Reshaping a minibinder for a bacterial PPM-type phosphatase

The target is a bacterial protein containing a PPM-type phosphatase domain: MEDLTVEWGVASRALPGQTESGDMYIVETFDGGILIGVVDGLGHGAEAAQAARLAIQVLSDNADKSVITLLNKAHEVLRTTRGAVMSIASFRSVDRSLSWLSVGNVEGILHRGDPASTPAMEMTLLRGGVVGYQIPPPFASIYSVAAGDTLIFATDGVRNFMDALNGVSSITPAQLAERICSQYARETDDALVLVVRFVVAEHARHTE

The starting design is a 74-residue minibinder: GLTLEEVAEEAYRQADRVTKRVLRYFGISENAPLKLILEPAPPEYADQARISIYRNGRVDIILAGYMLKVKPLQ

The predicted pose of the binder on its target:
């Protein structure tokens, strides 16, 4: 069984006149896996950035925990903020599983890299709620992932980007993120696109 | 907690909104039916709701875990 890692890229825009965005991301390796997430902090300017930063800090400090544990921890910590919406996914190398949950409207698509794969794409249900205020009962969707599969998260400042996925396997995650952001970002909101591709790790273990 | 009917209704609404985008993405001019699939899951993963999209334009709604402790919708 080959080990998987990720290549990834991000593209973002802050609203004109803003020095910081309420949209933030995380891609963080931990022993046995990788945490992937996008957070859209609620509120105005600095309030939104504060909520998002605090959420990312909680996620980073607890990166090896389940997505349900991460959601519950973020919910507790964000009570002092305007709250946030988010999509988070945890890849576990032991079984190549991806646990994925969403609260609010950070949209995601898992695009299957193998053209013979069925299904071709996967999405998780977007559940209503605001982290720090009210969240739905605990849930997560579980997927198997393979080399070439690409996970895309986008905040609500990005229009429906499915058409941008034509030829996705022929460009890098960074190129895809920039394509989506440049062509589909709304001018009236912060926008962030995170693209993560699962790839075979290039090296074998050398020694114990 | 949430009932199977409540989760299924929300999942159908989201899948239906996706359907036109799926047909356009794959260059298909005719609608494919939505299909509901119920799956078992370990209890710690109750309330799974996924949308699977196929190259022929089919869109499946998969509900798994907690929702399978009640009878499926008929």
């Amino acid at each position: 069984m080959e080990d998987l890692t990720v290549e990834w890229g991000v593209a973002s825009r802050a609203l004109p006149g803003q020095t910081e965005s309420g949209d933030m991301y995380i891609v963080e390796t931990f022993d046995g896996g990788i945490l992937i997430g996008v957070v859209d902090g609620l509120g105005h300017g600095a309030e939104a950035a504060q909520a998002a930063r605090l959420a990312i800090q909680v996620l980073s400090d607890n990166a090896d925990k389940s997505v349900i544990t991460l959601l519950n921890k973020a919910h507790e910590v964000l009570r002092t903020t305007r709250g946030a919406v988010m999509s988070i996914a945890s890849f576990r190398s032991v079984d190549r599983s991806l646990s994925w949950l969403s609260v609010g409207n950070v949209e995601g698509i898992l695009h299957r890299g193998d053209p013979a794969s069925t299904p071709a794409m996967e999405m998780t249900l977007l559940r209503g709620g605001v982290v720090g205020y009210q969240i739905p009962p605990p849930f997560a969707s579980i997927y198997s992932v393979a080399a070439g599969d690409t996970l895309i998260f986008a905040t609500d400042g990005v229009r429906n980007f499915m058409d941008a996925l034509n030829g996705v396997s022929s460009i890098t995650p960074a190129q895809l993120a920039e394509r989506i952001c440049s062509q589909y970002a709304r001018e009236t909101d912060d926008a962030l696109v995170l693209v993560v591709r699962f790839v075979v790790a290039e090296h074998a273990r050398h020694t114990e | 907690g949430l009932t199977l009917e409540e989760v299924a209704e929300e999942a159908y609404r989201q899948a239906d909104r996706v359907t036109k985008r799926v047909l356009r993405y794959f260059g298909i001019s005719e609608n494919a039916p939505l299909k509901l699939i119920l799956e078992p899951a370990p209890p710690e993963y109750a309330d799974q709701a996924r949308i699977s999209i196929y190259r022929n334009g089919r869109v499946d709604i998969i509900l798994a875990g907690y929702m399978l402790k009640v009878k499926p919708l008929q």

The site centers on an exposed stretch of the target from Ala120 to Leu125, which pairs backbone to backbone with the binder's second strand. The binder's first helix lies across the target's Met121, Met123 and Met162, with the charged Glu107 and Asp163 nearby. Residues numbered above 100 always belong to the target.

All structures here are computed, and each outcome reflects how a model scores the interface, not a measurement. Every variant is compared with the parent, the best design up to that point.

What does S52D do to the binder's second strand? Ser52 rests on the target's Pro119 and hydrogen bonds to Glu122.

Prediction: The variant scores below the parent. Aspartate still touches Pro119, but trades the hydrogen bond for a negative charge beside Glu122, so repulsion is the likely cause.

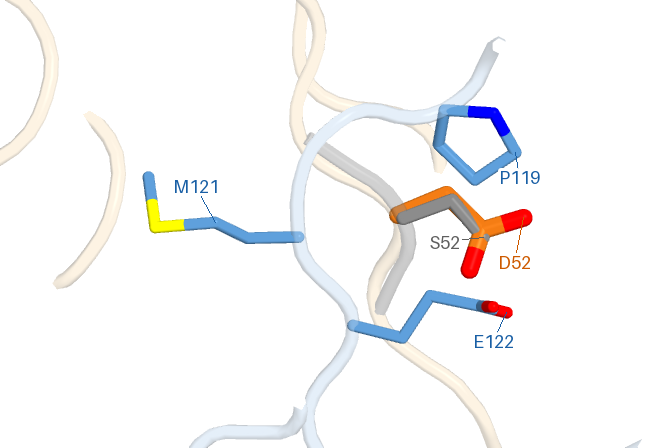
S52D near Pro119, Met121 and Glu122, with the old side chain gray, the new one orange and target residues blue. The close-ups each come from a single predicted structure, whose polar contacts are dashed; the text goes by what most predictions agree on, which may be fewer bonds.

How does I51R fare next door? Ile51 pairs its backbone with the target's Met123.

Prediction: It scores far below the parent, and the model cannot place the binder with confidence. A long, charged side chain probably suits this largely hydrophobic stretch poorly.

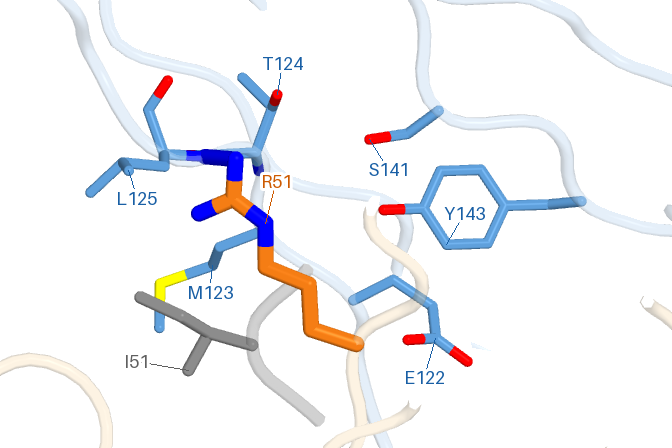
I51R with the target's Met123, Thr124 and Leu125.

What about E44M? Glu44 sits in a binder loop and makes no consistent contact with the target.

Prediction: The two designs score about level. Methionine also stays clear of the target. Elsewhere, the binder's Leu68 meets Phe139 while Glu10 leaves Leu125, to no net effect.

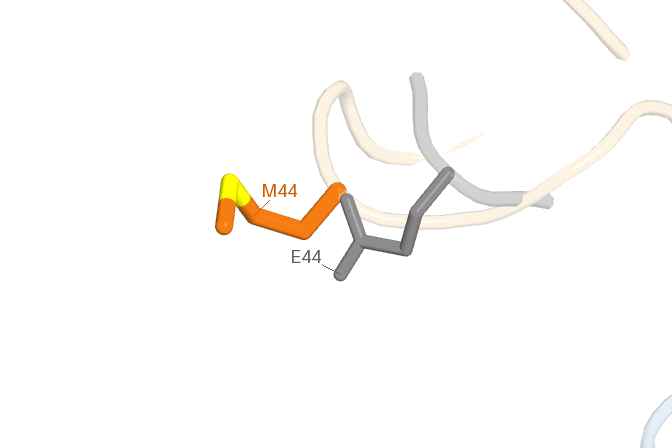
E44M, with no target residue close enough to draw.

What happens when R21E reverses a charge on the first helix? Arg21 forms a salt bridge with the target's Glu107, hydrogen bonds to Asn160, and lies against Asn160 and Met162.

Prediction: This variant scores above the parent and takes its place. Glu21 keeps the packing and hydrogen bonds to the backbone of Phe161 and Met162, while the binder's Arg17 takes over the salt bridge. A shorter side chain may fit better here, leaving Glu107 to a neighbor.

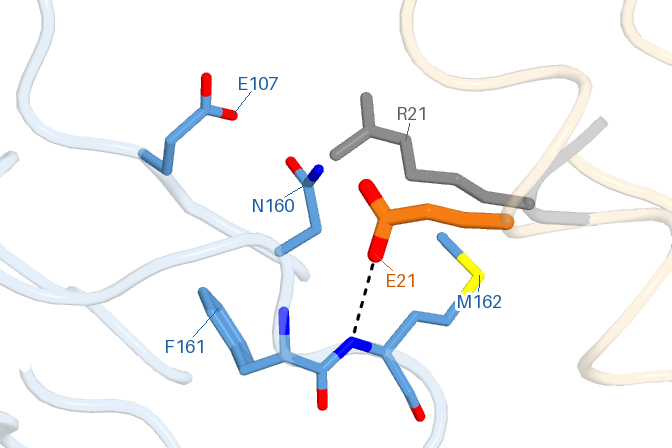
R21E among the target's Glu107, Asn160, Phe161 and Met162.

Where does I53V lead? Ile53, on the second strand, pairs with the backbone of the target's Ala120 and Met121 and nestles against Met121 and Met123.

Prediction: The score falls far below the parent's. Valine keeps the pairing but no longer reaches Met123, and the binder's Glu10, Gln14 and Gln48 each lose a polar contact. In this parent, the missing carbon may unsettle the wider fit.

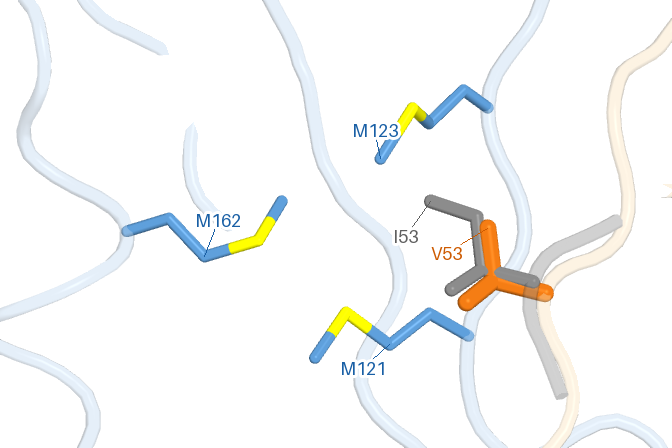
I53V beside the target's Met121, Met123 and Met162.

Does L2V matter, near the start of the chain? Leu2 only grazes the target's Arg127 and Pro137.

Prediction: The variant comes in below the parent. Valine does settle against Pro137, so the contacts offer no clear explanation.

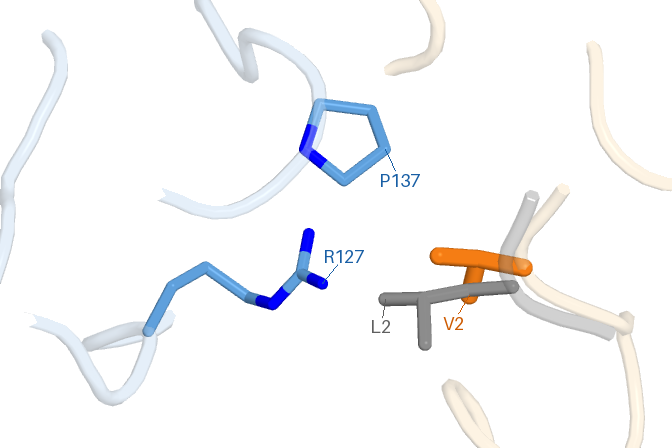
L2V near the target's Arg127 and Pro137.

What follows from Q48S, in the loop before the second strand? Gln48 touches the target's Ser141 and hydrogen bonds to the backbone of Ile142.

Prediction: It lands far below the parent. Serine still touches Ser141 but loses the hydrogen bond, probably for lack of reach. Glu10, Gln14 and Arg24 on the binder's helix shed contacts too.

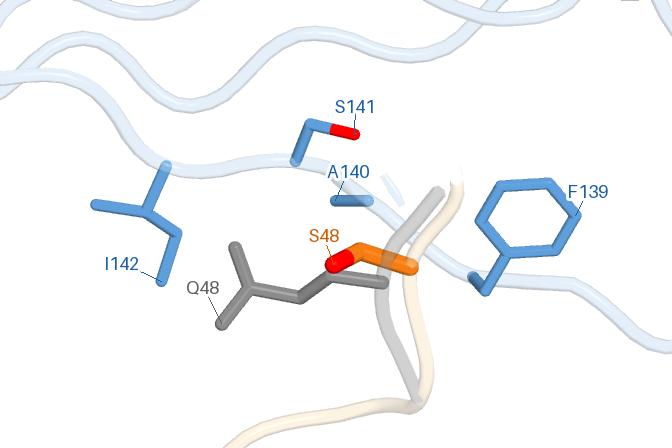
Q48S alongside the target's Ser141 and Ile142.

How does E10D play out on the first helix? Glu10 lies against the target's Leu125 and Arg127, forming a salt bridge with the latter.

Prediction: The replacement scores below the parent. Aspartate keeps the salt bridge but loses the packing, suggesting that length matters as well as charge. Aspartate is also generally less comfortable in helices.

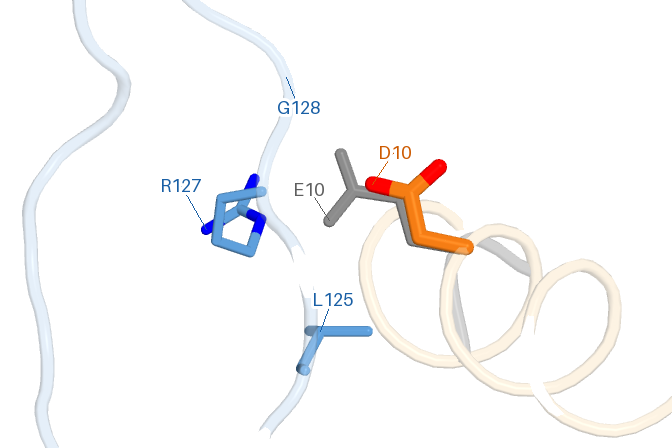
E10D with the target's Leu125 and Arg127.

What comes of V7Y, a turn earlier in that helix? Val7 just brushes the target's Leu125.

Prediction: The variant scores far below the parent, with no reliable binding arrangement. The large ring may crowd the interface or the binder's own core.

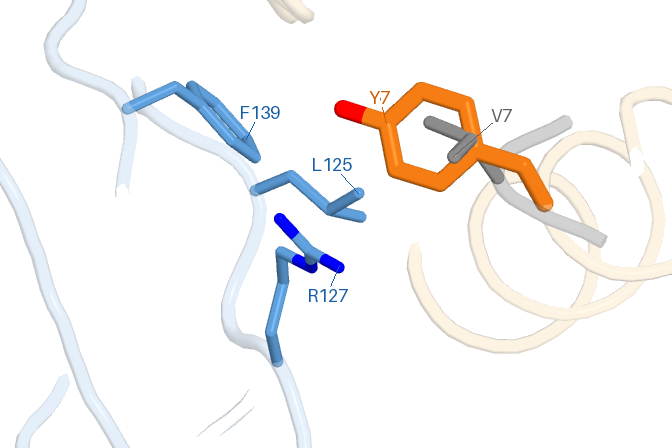
V7Y near the target's Leu125, Arg127 and Phe139.

And R55N, just past the second strand? Arg55 hydrogen bonds to the backbone of the target's Asp114 and Pro115, and leans on Pro115 and Ala120.

Prediction: This falls far below the parent, and the binder's placement becomes uncertain. Asparagine is probably too short to reach the backbone carbonyls that suit arginine's positive tip.

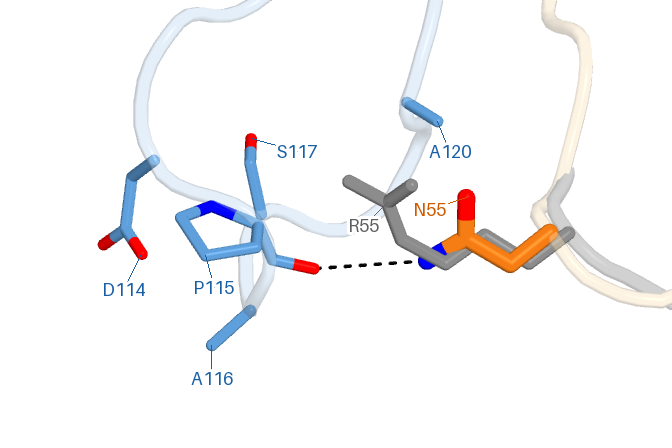
R55N by the target's Asp114, Pro115 and Ala120.

What does R24Y do late in the first helix? Arg24 lies against the target's Asp163 and forms a salt bridge with it.

Prediction: The score drops far below the parent's, and no dependable complex emerges. Tyrosine cannot supply the positive charge, and its rigid ring may also fit badly.

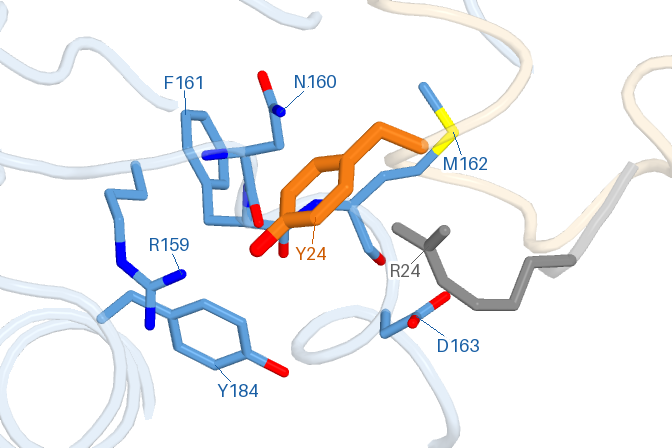
R24Y laid onto the parent's pose, near the target's Asn160, Met162 and Asp163.

What difference does V22I make? Val22, on the same helix, presses against the target's Met162.

Prediction: It scores far below the parent. Isoleucine still meets Met162, and the binder's Phe26 gains Ala120, but Gln14 loses its hydrogen bond to Thr124 and Arg24 its packing on Asp163. The extra carbon may nudge the helix out of position.

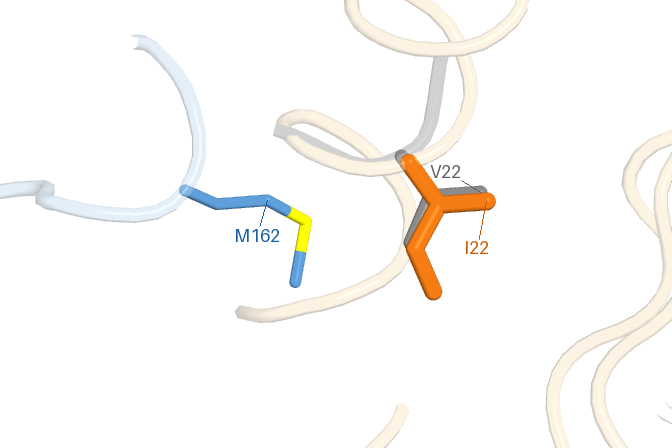
V22I against the target's Met162.

How about V18T? The binder's Val18, also on this helix, sits against the target's Met123.

Prediction: This variant ends up far below the parent. Threonine keeps that contact, but the binder's Arg17 loses its salt bridge to Glu107. The two side chains are similar in shape, so a polar hydroxyl in a hydrophobic spot is the likely problem.

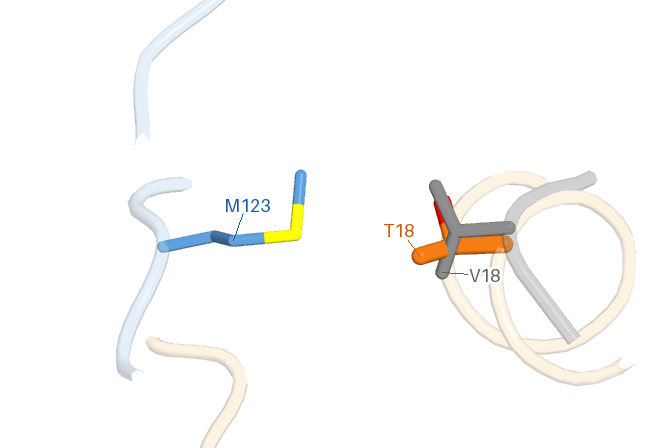
V18T against the target's Met123.

What does L63Y bring to the binder's third strand? Leu63 has no lasting contact with the target.

Prediction: The variant scores above the parent and becomes the new one, carrying R21E+L63Y. Tyrosine reaches the target's Leu125, Arg127 and Phe139. Covering this patch with a broad ring seems to outweigh the losses, which include Glu10's salt bridge and Gln14's hydrogen bond to Thr124.

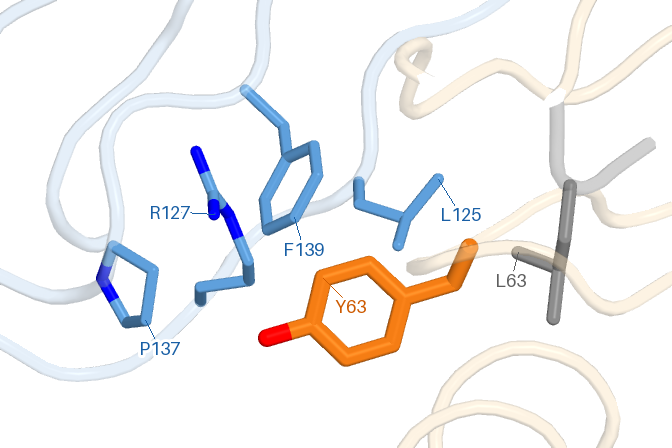
L63Y with the target's Leu125, Arg127, Pro137 and Phe139.

How does I53V behave in this parent? As before, Ile53 pairs with the target's Ala120 and Met121 and touches the side chains of Met121 and Met123.

Prediction: This time it scores about even with the parent and is not kept. Valine again loses Met123, but the other contacts hold. The two parents differ only by L63Y, so Tyr63 may steady the interface enough to absorb the loss.

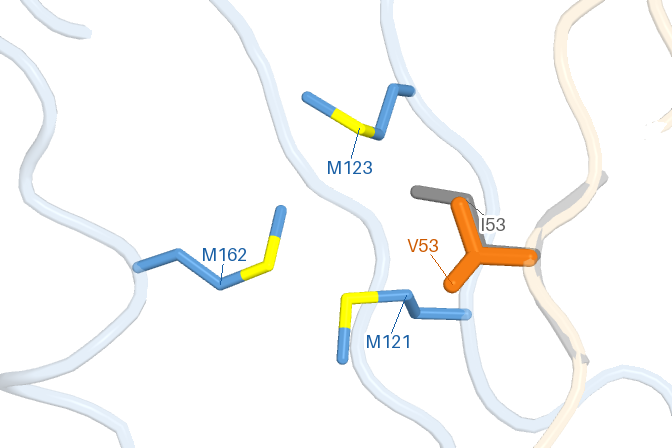
I53V near the target's Met121, Met123 and Met162.

What of V59L, on the third strand? Val59 makes no regular contact with the target.

Prediction: The score is essentially unchanged, and the parent stays. Leucine does not engage the target either, and the binder appears to accommodate its extra bulk.

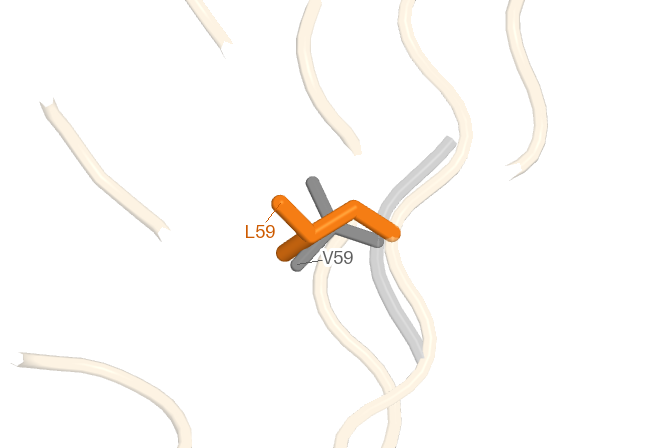
V59L, with no target residue near enough to show.

What effect does L2I have? In the current parent, Leu2 rests on the target's Pro137.

Prediction: It roughly ties with the parent and is set aside. Isoleucine loses that contact, whereas valine made it earlier and scored lower, so touching Pro137 does not seem to decide the outcome.

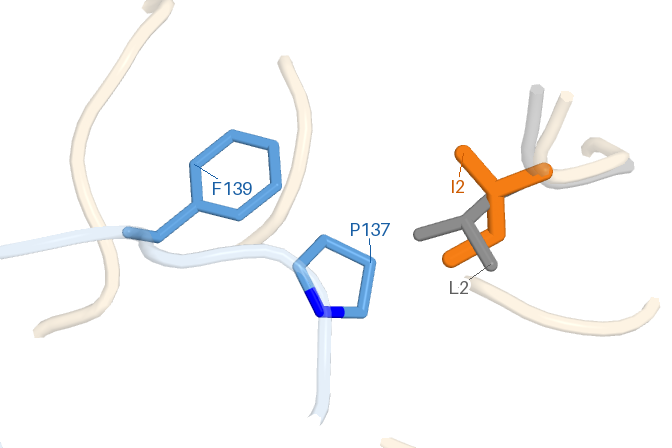
L2I near the target's Pro137 and Phe139.

What happens when E21Q removes a charge from the first helix? Glu21 touches the target's Asn160 and Met162, hydrogen bonds to the backbone of Phe161 and Met162, and sits near the like-charged Glu107.

Prediction: The variant scores on a par with the parent, which remains. Glutamine keeps the packing but loses both the hydrogen bonds and the repulsion, effects that may cancel. The earlier gain here probably owes more to replacing arginine than to adding a negative charge.

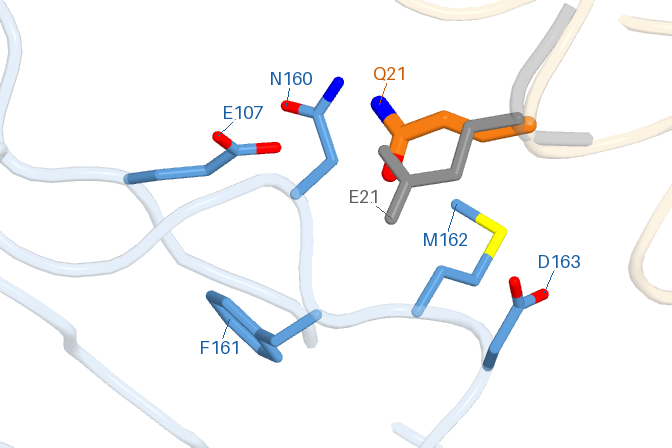
E21Q among the target's Glu107, Asn160, Phe161 and Met162.

The best design overall is R21E+L63Y, which scores far above the start and has a confidently predicted interface: GLTLEEVAEEAYRQADRVTKEVLRYFGISENAPLKLILEPAPPEYADQARISIYRNGRVDIIYAGYMLKVKPLQ

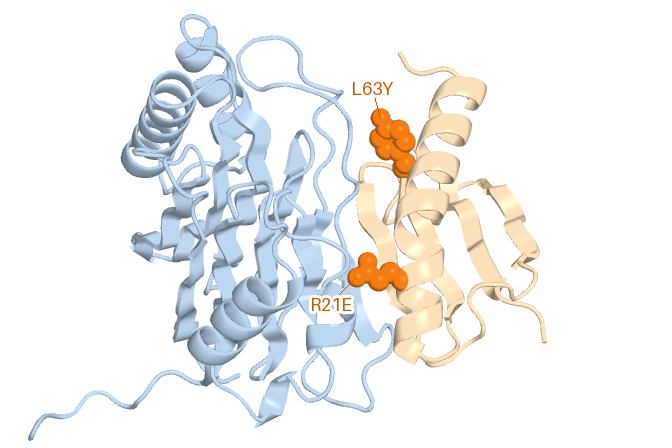
The whole final complex, with the target pale blue, the binder pale orange and the side chains changed from the start as orange spheres.

For this target, the predictions favor a paired strand flanked by closely fitted hydrophobic side chains. On the binder's strand, that means Ile51 along the target's Met123 to Leu125, a neutral hydrogen bond donor such as Ser52 facing Glu122, and Ile53 against Met121, with valine tolerated once Tyr63 is present. That tyrosine covers Leu125, Arg127 and Phe139. The helix does best with valines at 18 and 22, against Met123 and Met162, and with glutamate or glutamine at 21. Tyr25 and Phe26 also line the interface, though neither is varied here.

Around the edges, the predictions favor long polar side chains: Glu10 by the target's Arg127, Arg17 paired with Glu107, Arg24 paired with Asp163, and Gln48 and Arg55 reaching the target's backbone. They argue against shortening positions 10, 48 or 55, placing an acid at 52 or arginine at 51, making 18 polar, enlarging 22, or putting tyrosine at 7 or 24.